User: The target is the UPF0179 protein Msm_0285 from Methanobrevibacter smithii: MITLIGKDLAKKGNEFIFYGSVDECENCRFKASCVDSLEKNRKYKIIDVRDNEQKCPVHAENTVIPVEVDRSNITLLSSSKSIFEGSTFSYESADCDEECEYYDYCFPEGLVDGDKCIVLKNHGKHKGECKKGYKLNKLTLGFVI

The starting design is a 90-residue minibinder: VEELIEEILELLRRGDLRAVFGRRGRREKRRFVRRLRELARPYGYREEALQRLRQFLVELFYKYGEKILSDEEAREEVRRRMRRFLRLVQ

Predicted complex (target, then binder):
Amino acid sequence: MITLIGKDLAKKGNEFIFYGSVDECENCRFKASCVDSLEKNRKYKIIDVRDNEQKCPVHAENTVIPVEVDRSNITLLSSSKSIFEGSTFSYESADCDEECEYYDYCFPEGLVDGDKCIVLKNHGKHKGECKKGYKLNKLTLGFVI
Amino acid sequence: VEELIEEILELLRRGDLRAVFGRRGRREKRRFVRRLRELARPYGYREEALQRLRQFLVELFYKYGEKILSDEEAREEVRRRMRRFLRLVQ
Repeated sequence: MITLIGKDLAKKGNEFIFYGSVDECENCRFKASCVDSLEKNRKYKIIDVRDNEQKCPVHAENTVIPVEVDRSNITLLSSSKSIFEGSTFSYESADCDEECEYYDYCFPEGLVDGDKCIVLKNHGKHKGECKKGYKLNKLTLGFVI
Repeated sequence: VEELIEEILELLRRGDLRAVFGRRGRREKRRFVRRLRELARPYGYREEALQRLRQFLVELFYKYGEKILSDEEAREEVRRRMRRFLRLVQ
């Protein structure tokens, strides 16, 4: 996927969350290749950087650079029953207390309910107690295109 | 807008910038976002604009790092860029 990102973030290997567009993007000539190419609230990794700077008032340096991105893999504590490498499932977030000590490990940014996930690696059963009684496994997820 | 900029800078001064903008400060990031929304609520910014402000601040941290707080020239440039952004998306 191609997008434009702020000059200071445009480094191979950097990851970012796409938070969507602002009203100022609606009339931008790059809208289709910048904000329309990505899905809101997903995490992306920069895999290639182009050298062509373009002006953009929304970014800190008024400057964006074209980059190629892939959707980042996500590692989390998951209650999914699909735990074998190569298994697929639709992500569904559980209703948990934000004060849980594992909350941010169970609900990382970059996943949205309904996302089609594939288990890339199962790191094993989580040893800590889940207050909701879920069986948690530490998984690294990829995403079905 | 000037009052919000100074409140954001004070929020950054009180926080751990590496935890807020780094890889491993997930809880600190969530707390920062909550606080940012509280600070911005009286000014009427839409949620989309606040989310882009998060990205904008990440870009500033990648450029200036700790100099946001320790270097007066960098801090003044940060103010100028935040002012421009906040007026643009208001």

How does it sit on the target?

Model: Binder helix 4 lies across the target's L9, Y19 and H59 to E61 loop segment. Helix 6 meets the same loop and target V22 and E24, while helix 3 brings arginines to target E98, Y103 and D104. All structures and binding effects here come from computation, not measurement.

User: Taking that as the reference, what does R54K+F56I do? Binder R54 touches target Y19 and pairs with E109, and F56 rests against target H59 and A60.

Model: This mutant is expected to be a slightly stronger binder and becomes the reference. K54 keeps a hydrogen bond to Y19 but loses the salt bridge, while I56 adds target V58. Isoleucine may fit the loop better, though this pair alone cannot separate the changes.

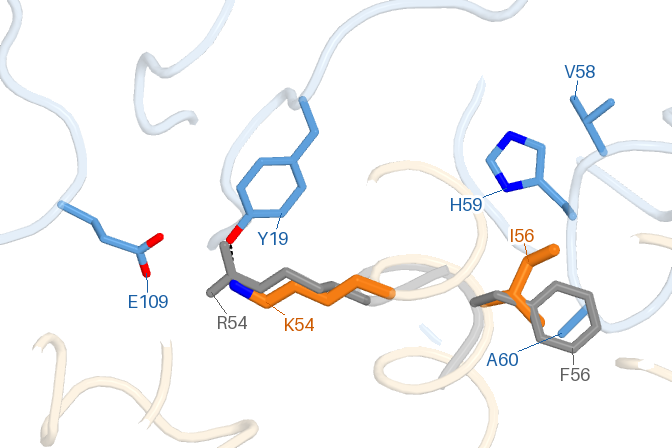
R54K+F56I near target Y19, V58, H59, A60 and E109, with old side chains gray, new ones orange and target residues blue. In every panel, a dashed line is a polar contact in that particular model; the discussion ignores those that don't recur across predictions.

User: Binder V89 now lies against target E24. What about V89Y?

Model: It is expected to reduce affinity greatly, so V89 stays. No reliable bound arrangement emerges, perhaps because the end of helix 6 has little room for a ring.

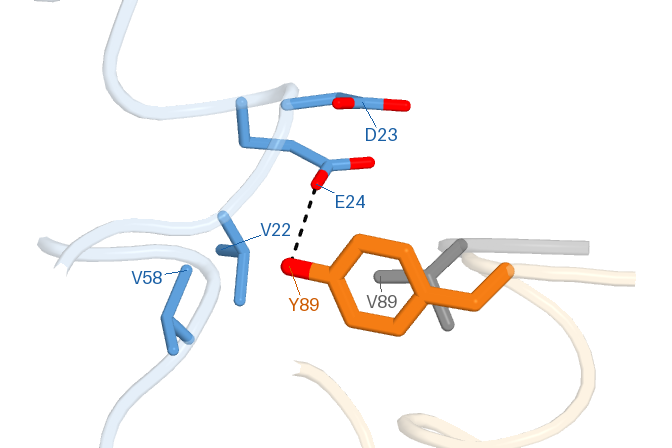
V89Y beside target V22, D23, E24 and V58.

User: And R26M+Y62K? R26 hydrogen-bonds to target D104, F107 and P108, while Y62 touches target D8, L9, K11 and N14.

Model: The mutant is expected to be a much weaker binder and is dropped. Its placement is uncertain. Losing either arginine's hydrogen bonds or tyrosine's broad surface could be responsible.

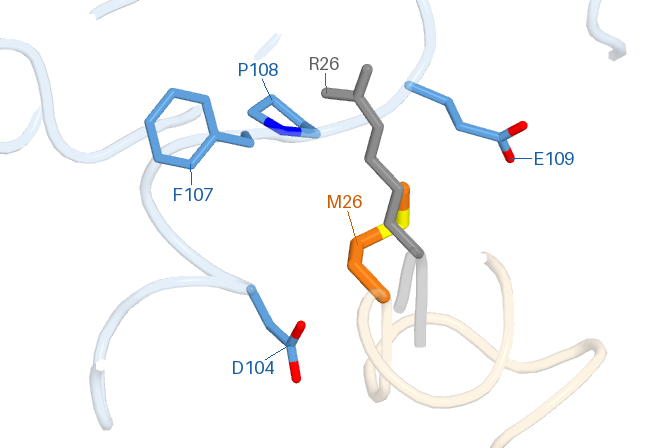
R26M with target D104, F107, P108 and E109.

User: In V78I+V89L, V78 has no lasting target contact, and V89 meets target E24. What happens?

Model: Affinity is expected to fall sharply, and the reference stands. There is no dependable model of the complex. Both mutants enlarging binder position 89 fare badly, which suggests crowding, but V78I could also disturb the binder's own packing.

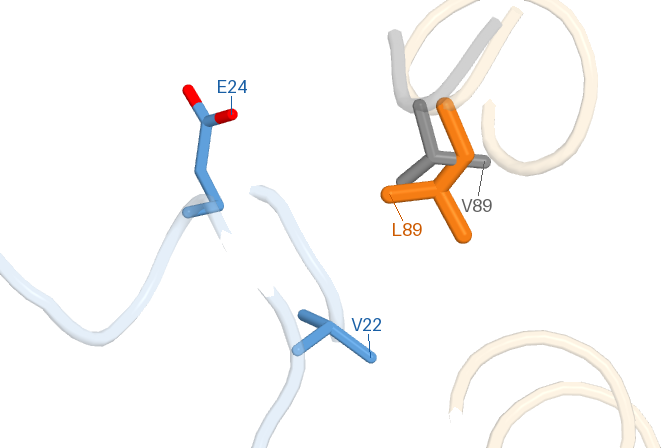
V89L next to target V22 and E24.

User: What about Q51M+Q55V? Q51 rests on target Y19, and Q55 only grazes target L9, I17 and Y19.

Model: Together they are expected to enhance affinity greatly, making this the new reference. M51 and V55 both pack against Y19. Nonpolar side chains probably cover its aromatic ring more favorably than glutamines, whose amides are costly to pull out of water.

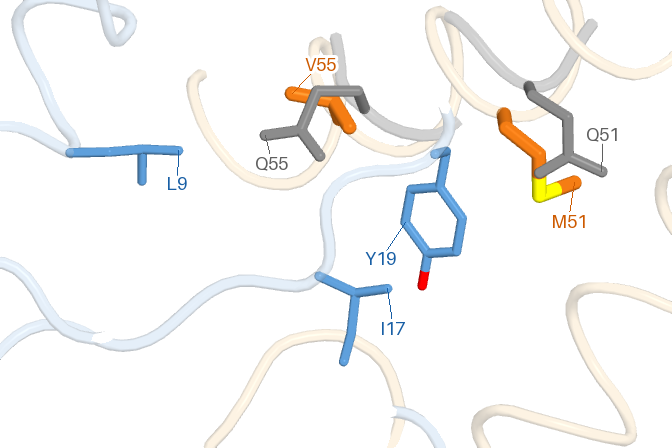
Q51M+Q55V among target L9, I17 and Y19.

User: With M51 on target Y19 and Y62 on target L9, how does M51Q+Y62F fare?

Model: It is expected to be a weaker binder, so neither change is kept. Q51 still touches Y19, and F62 touches target D8 and L9. The result fits a preference for methionine beside Y19, although removing the binder tyrosine's hydroxyl may also matter.

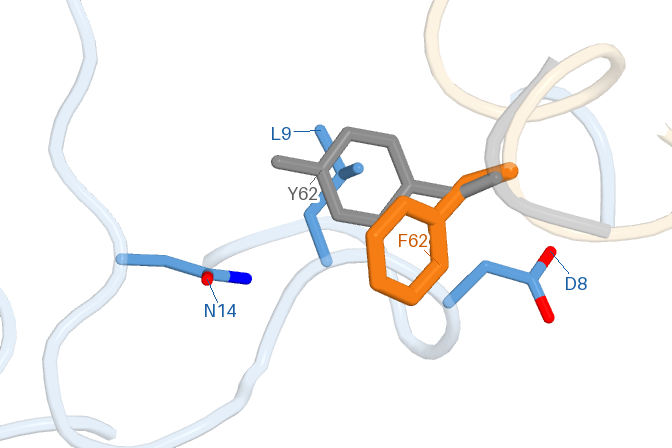
Y62F near target D8, L9 and N14.

User: Binder I56 contacts target V58, H59 and A60. What does the reversal I56F do alone?

Model: This change is expected to reduce affinity, and I56 stays. F56 retains H59 and A60 but misses target V58 here. The compact, branched side chain seems to suit this loop better than a flat ring.

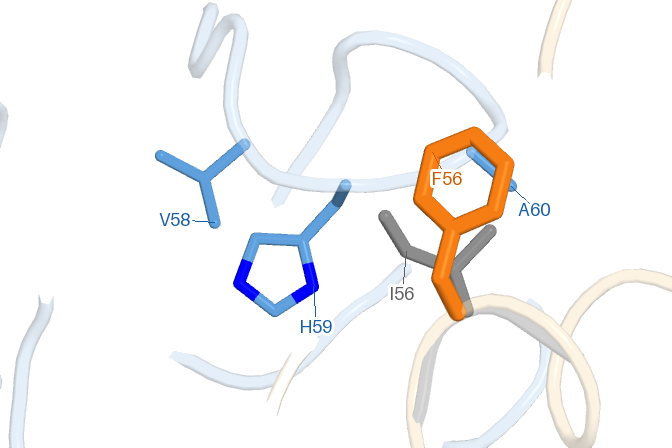
I56F against target V58, H59 and A60.

User: How about K54E+V58Y? K54 hydrogen-bonds to target Y19, and the binder's V58 just brushes target L9.

Model: Affinity is expected to stay about the same, so the reference is unchanged. E54 has no persistent contact, while Y58 packs against L9. A loss and a gain may cancel, or neither may matter much.

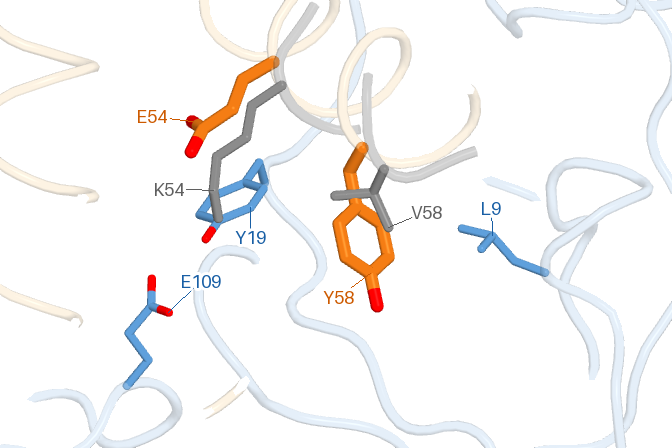
K54E+V58Y with target L9, Y19 and E109.

User: And V58I+L88A? Binder V58 skims target L9, while L88 sits against target E24 and P57.

Model: This is expected to be a far weaker binder and is set aside. I58 packs against L9, but A88 hardly reaches E24 and loses P57. Removing leucine's nonpolar bulk is a plausible cause, though it is not isolated.

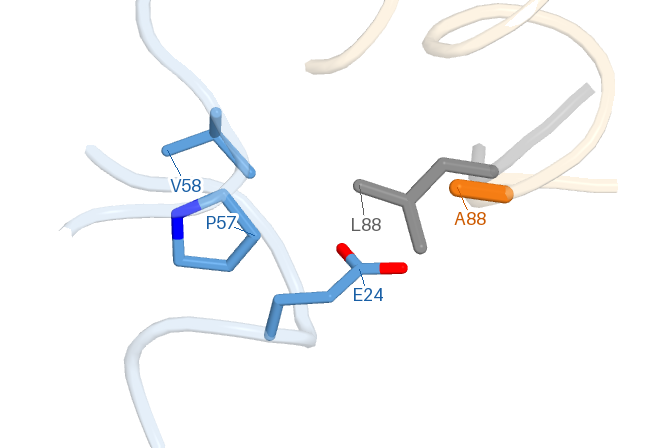
L88A beside target E24, P57 and V58.

User: What follows from E59S+L88H? Binder E59 touches target L9 and hydrogen-bonds to target H59 and the A60 backbone. L88 covers target E24 and P57.

Model: The pair is expected to reduce affinity severely and is not kept. The binder finds no convincing position. Serine may be too short for glutamate's hydrogen bonds, and histidine may be a poor substitute for leucine's oily surface.

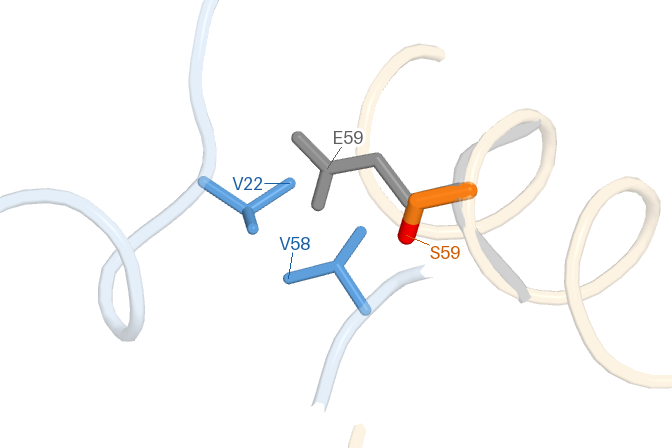
E59S near target V22 and V58, with the old binder overlaid on the new pose.

User: Binder R27 pairs with target D104 and bonds to the C100 backbone, while K63 pairs with target E61. What about R27V+K63H?

Model: A weaker binder is expected, so the reference holds. V27 scarcely reaches D104, and H63 hydrogen-bonds to target D8 and E61 without a salt bridge. Both changes remove positive charge facing acidic residues, which may explain the loss.

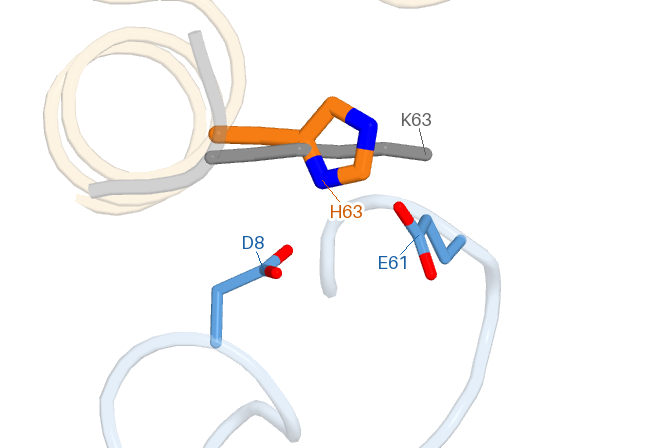
K63H with target D8 and E61.

User: What does R30L do? R30 forms salt bridges with target E98 and D104, bonds to the E98 backbone and leans on Y103.

Model: It is expected to enhance affinity and joins the reference. L30 keeps only the Y103 contact, and binder R26 now touches that ring too. Leucine may cover the ring well enough to outweigh the salt bridges, which often contribute little when exposed to water.

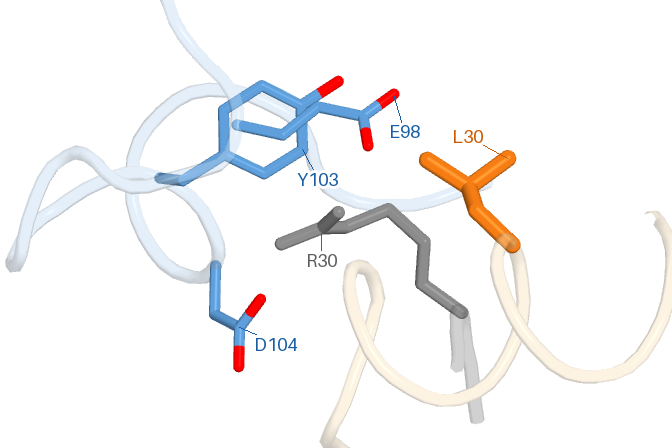
R30L among target E98, Y103 and D104.

User: And G25N+R27K? G25 grazes target D104, while R27 bonds to the target backbone at E98 and C100 and, through its own backbone, to D104.

Model: The mutant is expected to bind about equally well and is not adopted. N25 remains marginal, while K27 keeps the D104 bond and packs against target Y103 and D104. Retaining the positive charge may be enough here.

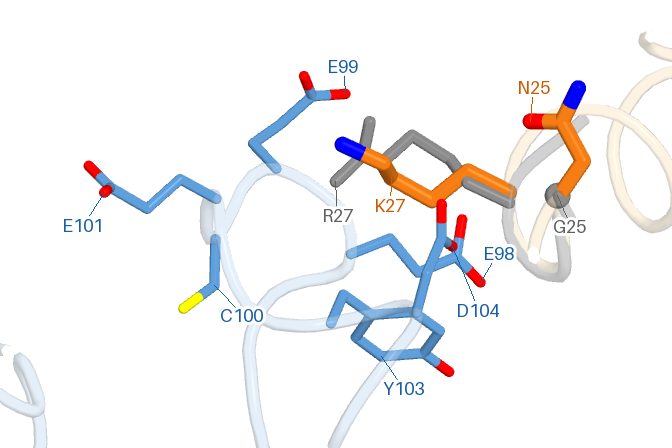
G25N+R27K near target E98, C100, Y103 and D104.

User: Binder R84 hydrogen-bonds to target N62 and the P57 backbone. How does R84L compare?

Model: Little difference in affinity is expected, and the reference keeps R84. L84 makes no stable target contact, suggesting that those hydrogen bonds add little overall.

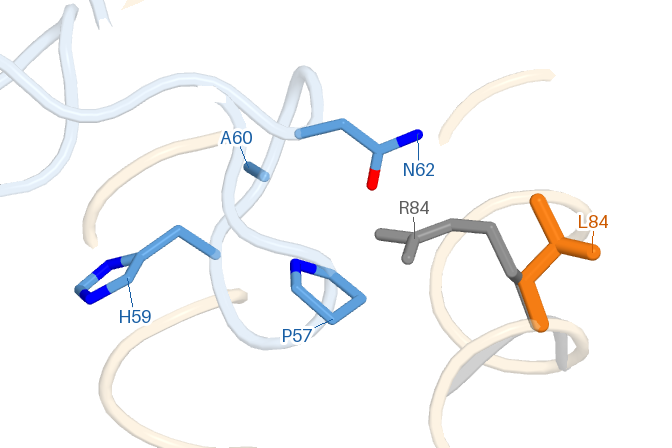
R84L beside target P57, H59, A60 and N62.

User: What about E48Y+V58I? E48 lightly touches target S21 and V22, and binder V58 rests on target L9.

Model: These changes are expected to reduce affinity greatly and are discarded. No trustworthy pose is available to explain why. V58I appears in two poor mutants but never alone, so a bulky Y48 could equally be the cause.

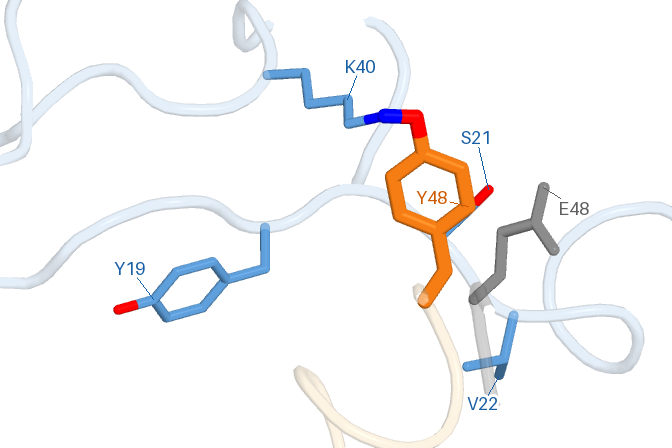
E48Y with target Y19, S21, V22 and K40.

User: And Y62D+K63H? Y62 lies on target L9, while K63 touches target D8 and pairs with E61.

Model: The result is expected to be a much weaker binder, leaving the reference in place. Its bound position is unresolved. Adding an acid and removing a positive charge near D8 and E61 could cause repulsion, while also uncovering L9.

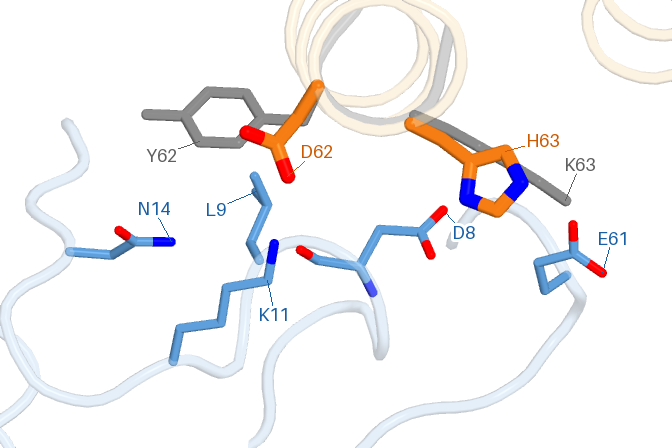
Y62D+K63H near target D8, L9, N14 and E61.

User: What does I56F do with L30 present? I56 still meets target V58, H59 and A60.

Model: Here it is expected to reduce affinity sharply, so I56 remains. F56 touches all three residues this time, so the contacts alone do not explain isoleucine's advantage. Shape complementarity is a likelier reason than simply reaching target V58.

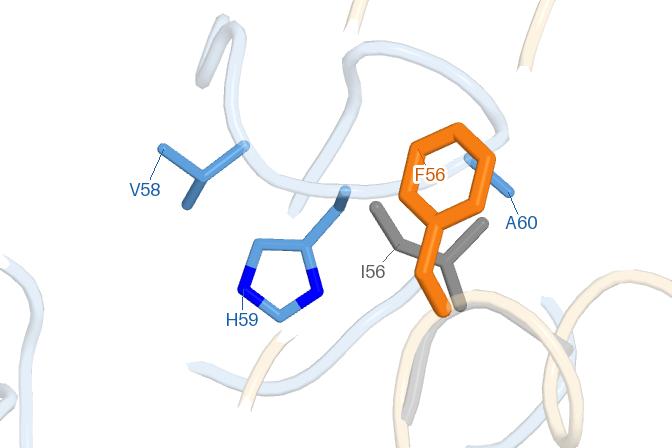
I56F alongside target V58, H59 and A60.

User: How about E59T? Binder E59 packs against target L9, H59 and A60, hydrogen-bonding to the latter two.

Model: This mutant is expected to be a far weaker binder, and E59 is retained. The complex cannot be modelled with confidence. Threonine, like serine, lacks glutamate's reach and charge, so it probably cannot hold the loop in the same way.

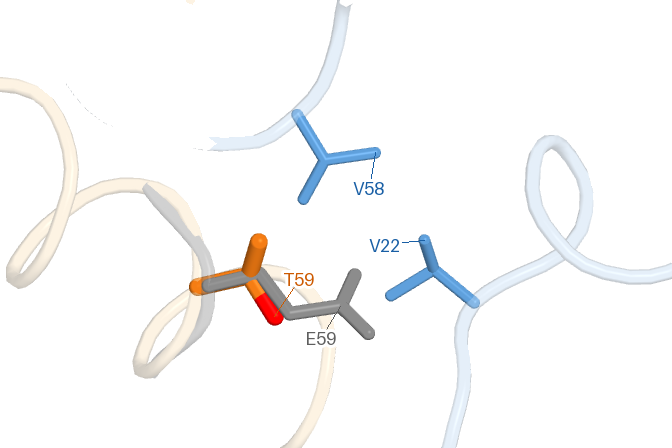
E59T near target V22 and V58, with the old binder superimposed on the new pose.

User: Which design comes out best overall?

Model: The one carrying R30L+Q51M+R54K+Q55V+F56I, which has a confidently modelled interface and is expected to be a much stronger binder than the start: VEELIEEILELLRRGDLRAVFGRRGRREKLRFVRRLRELARPYGYREEALMRLKVILVELFYKYGEKILSDEEAREEVRRRMRRFLRLVQ

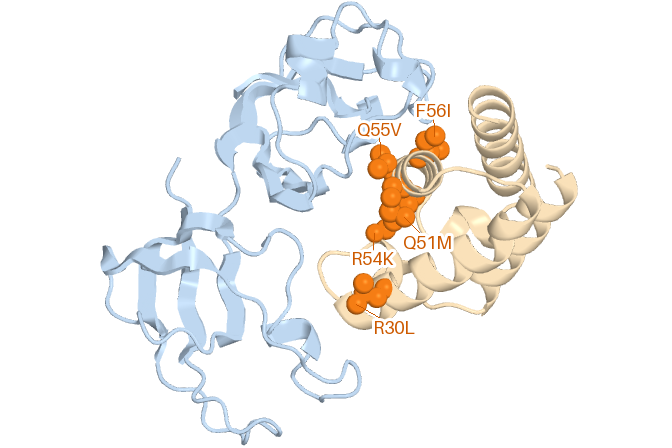
The whole final complex, with the target pale blue, the binder pale orange and side chains that differ from the start as orange spheres.

User: What does this target want from a binder?

Model: The predictions favor nonpolar side chains against the target's tyrosines: binder M51 and V55, as a pair, on Y19, and L30 on Y103. At the target's V58 to A60 segment, they favor branched I56 for packing and E59 for hydrogen bonds. Single changes support L30, I56, E59 and a small V89.

Combined changes suggest, less firmly, keeping aromatic Y62 on target L9, L88 on target P57, and positive residues at binder positions 26, 27 and 63 near the target's acids. Binder position 84 appears tolerant, and lysine seems acceptable at 27.

For predicted affinity, avoid aromatic rings at binder positions 56 and 89, a short side chain at 59 and, probably, small or polar replacements at 88 or added negative charge beside target D8 and E61.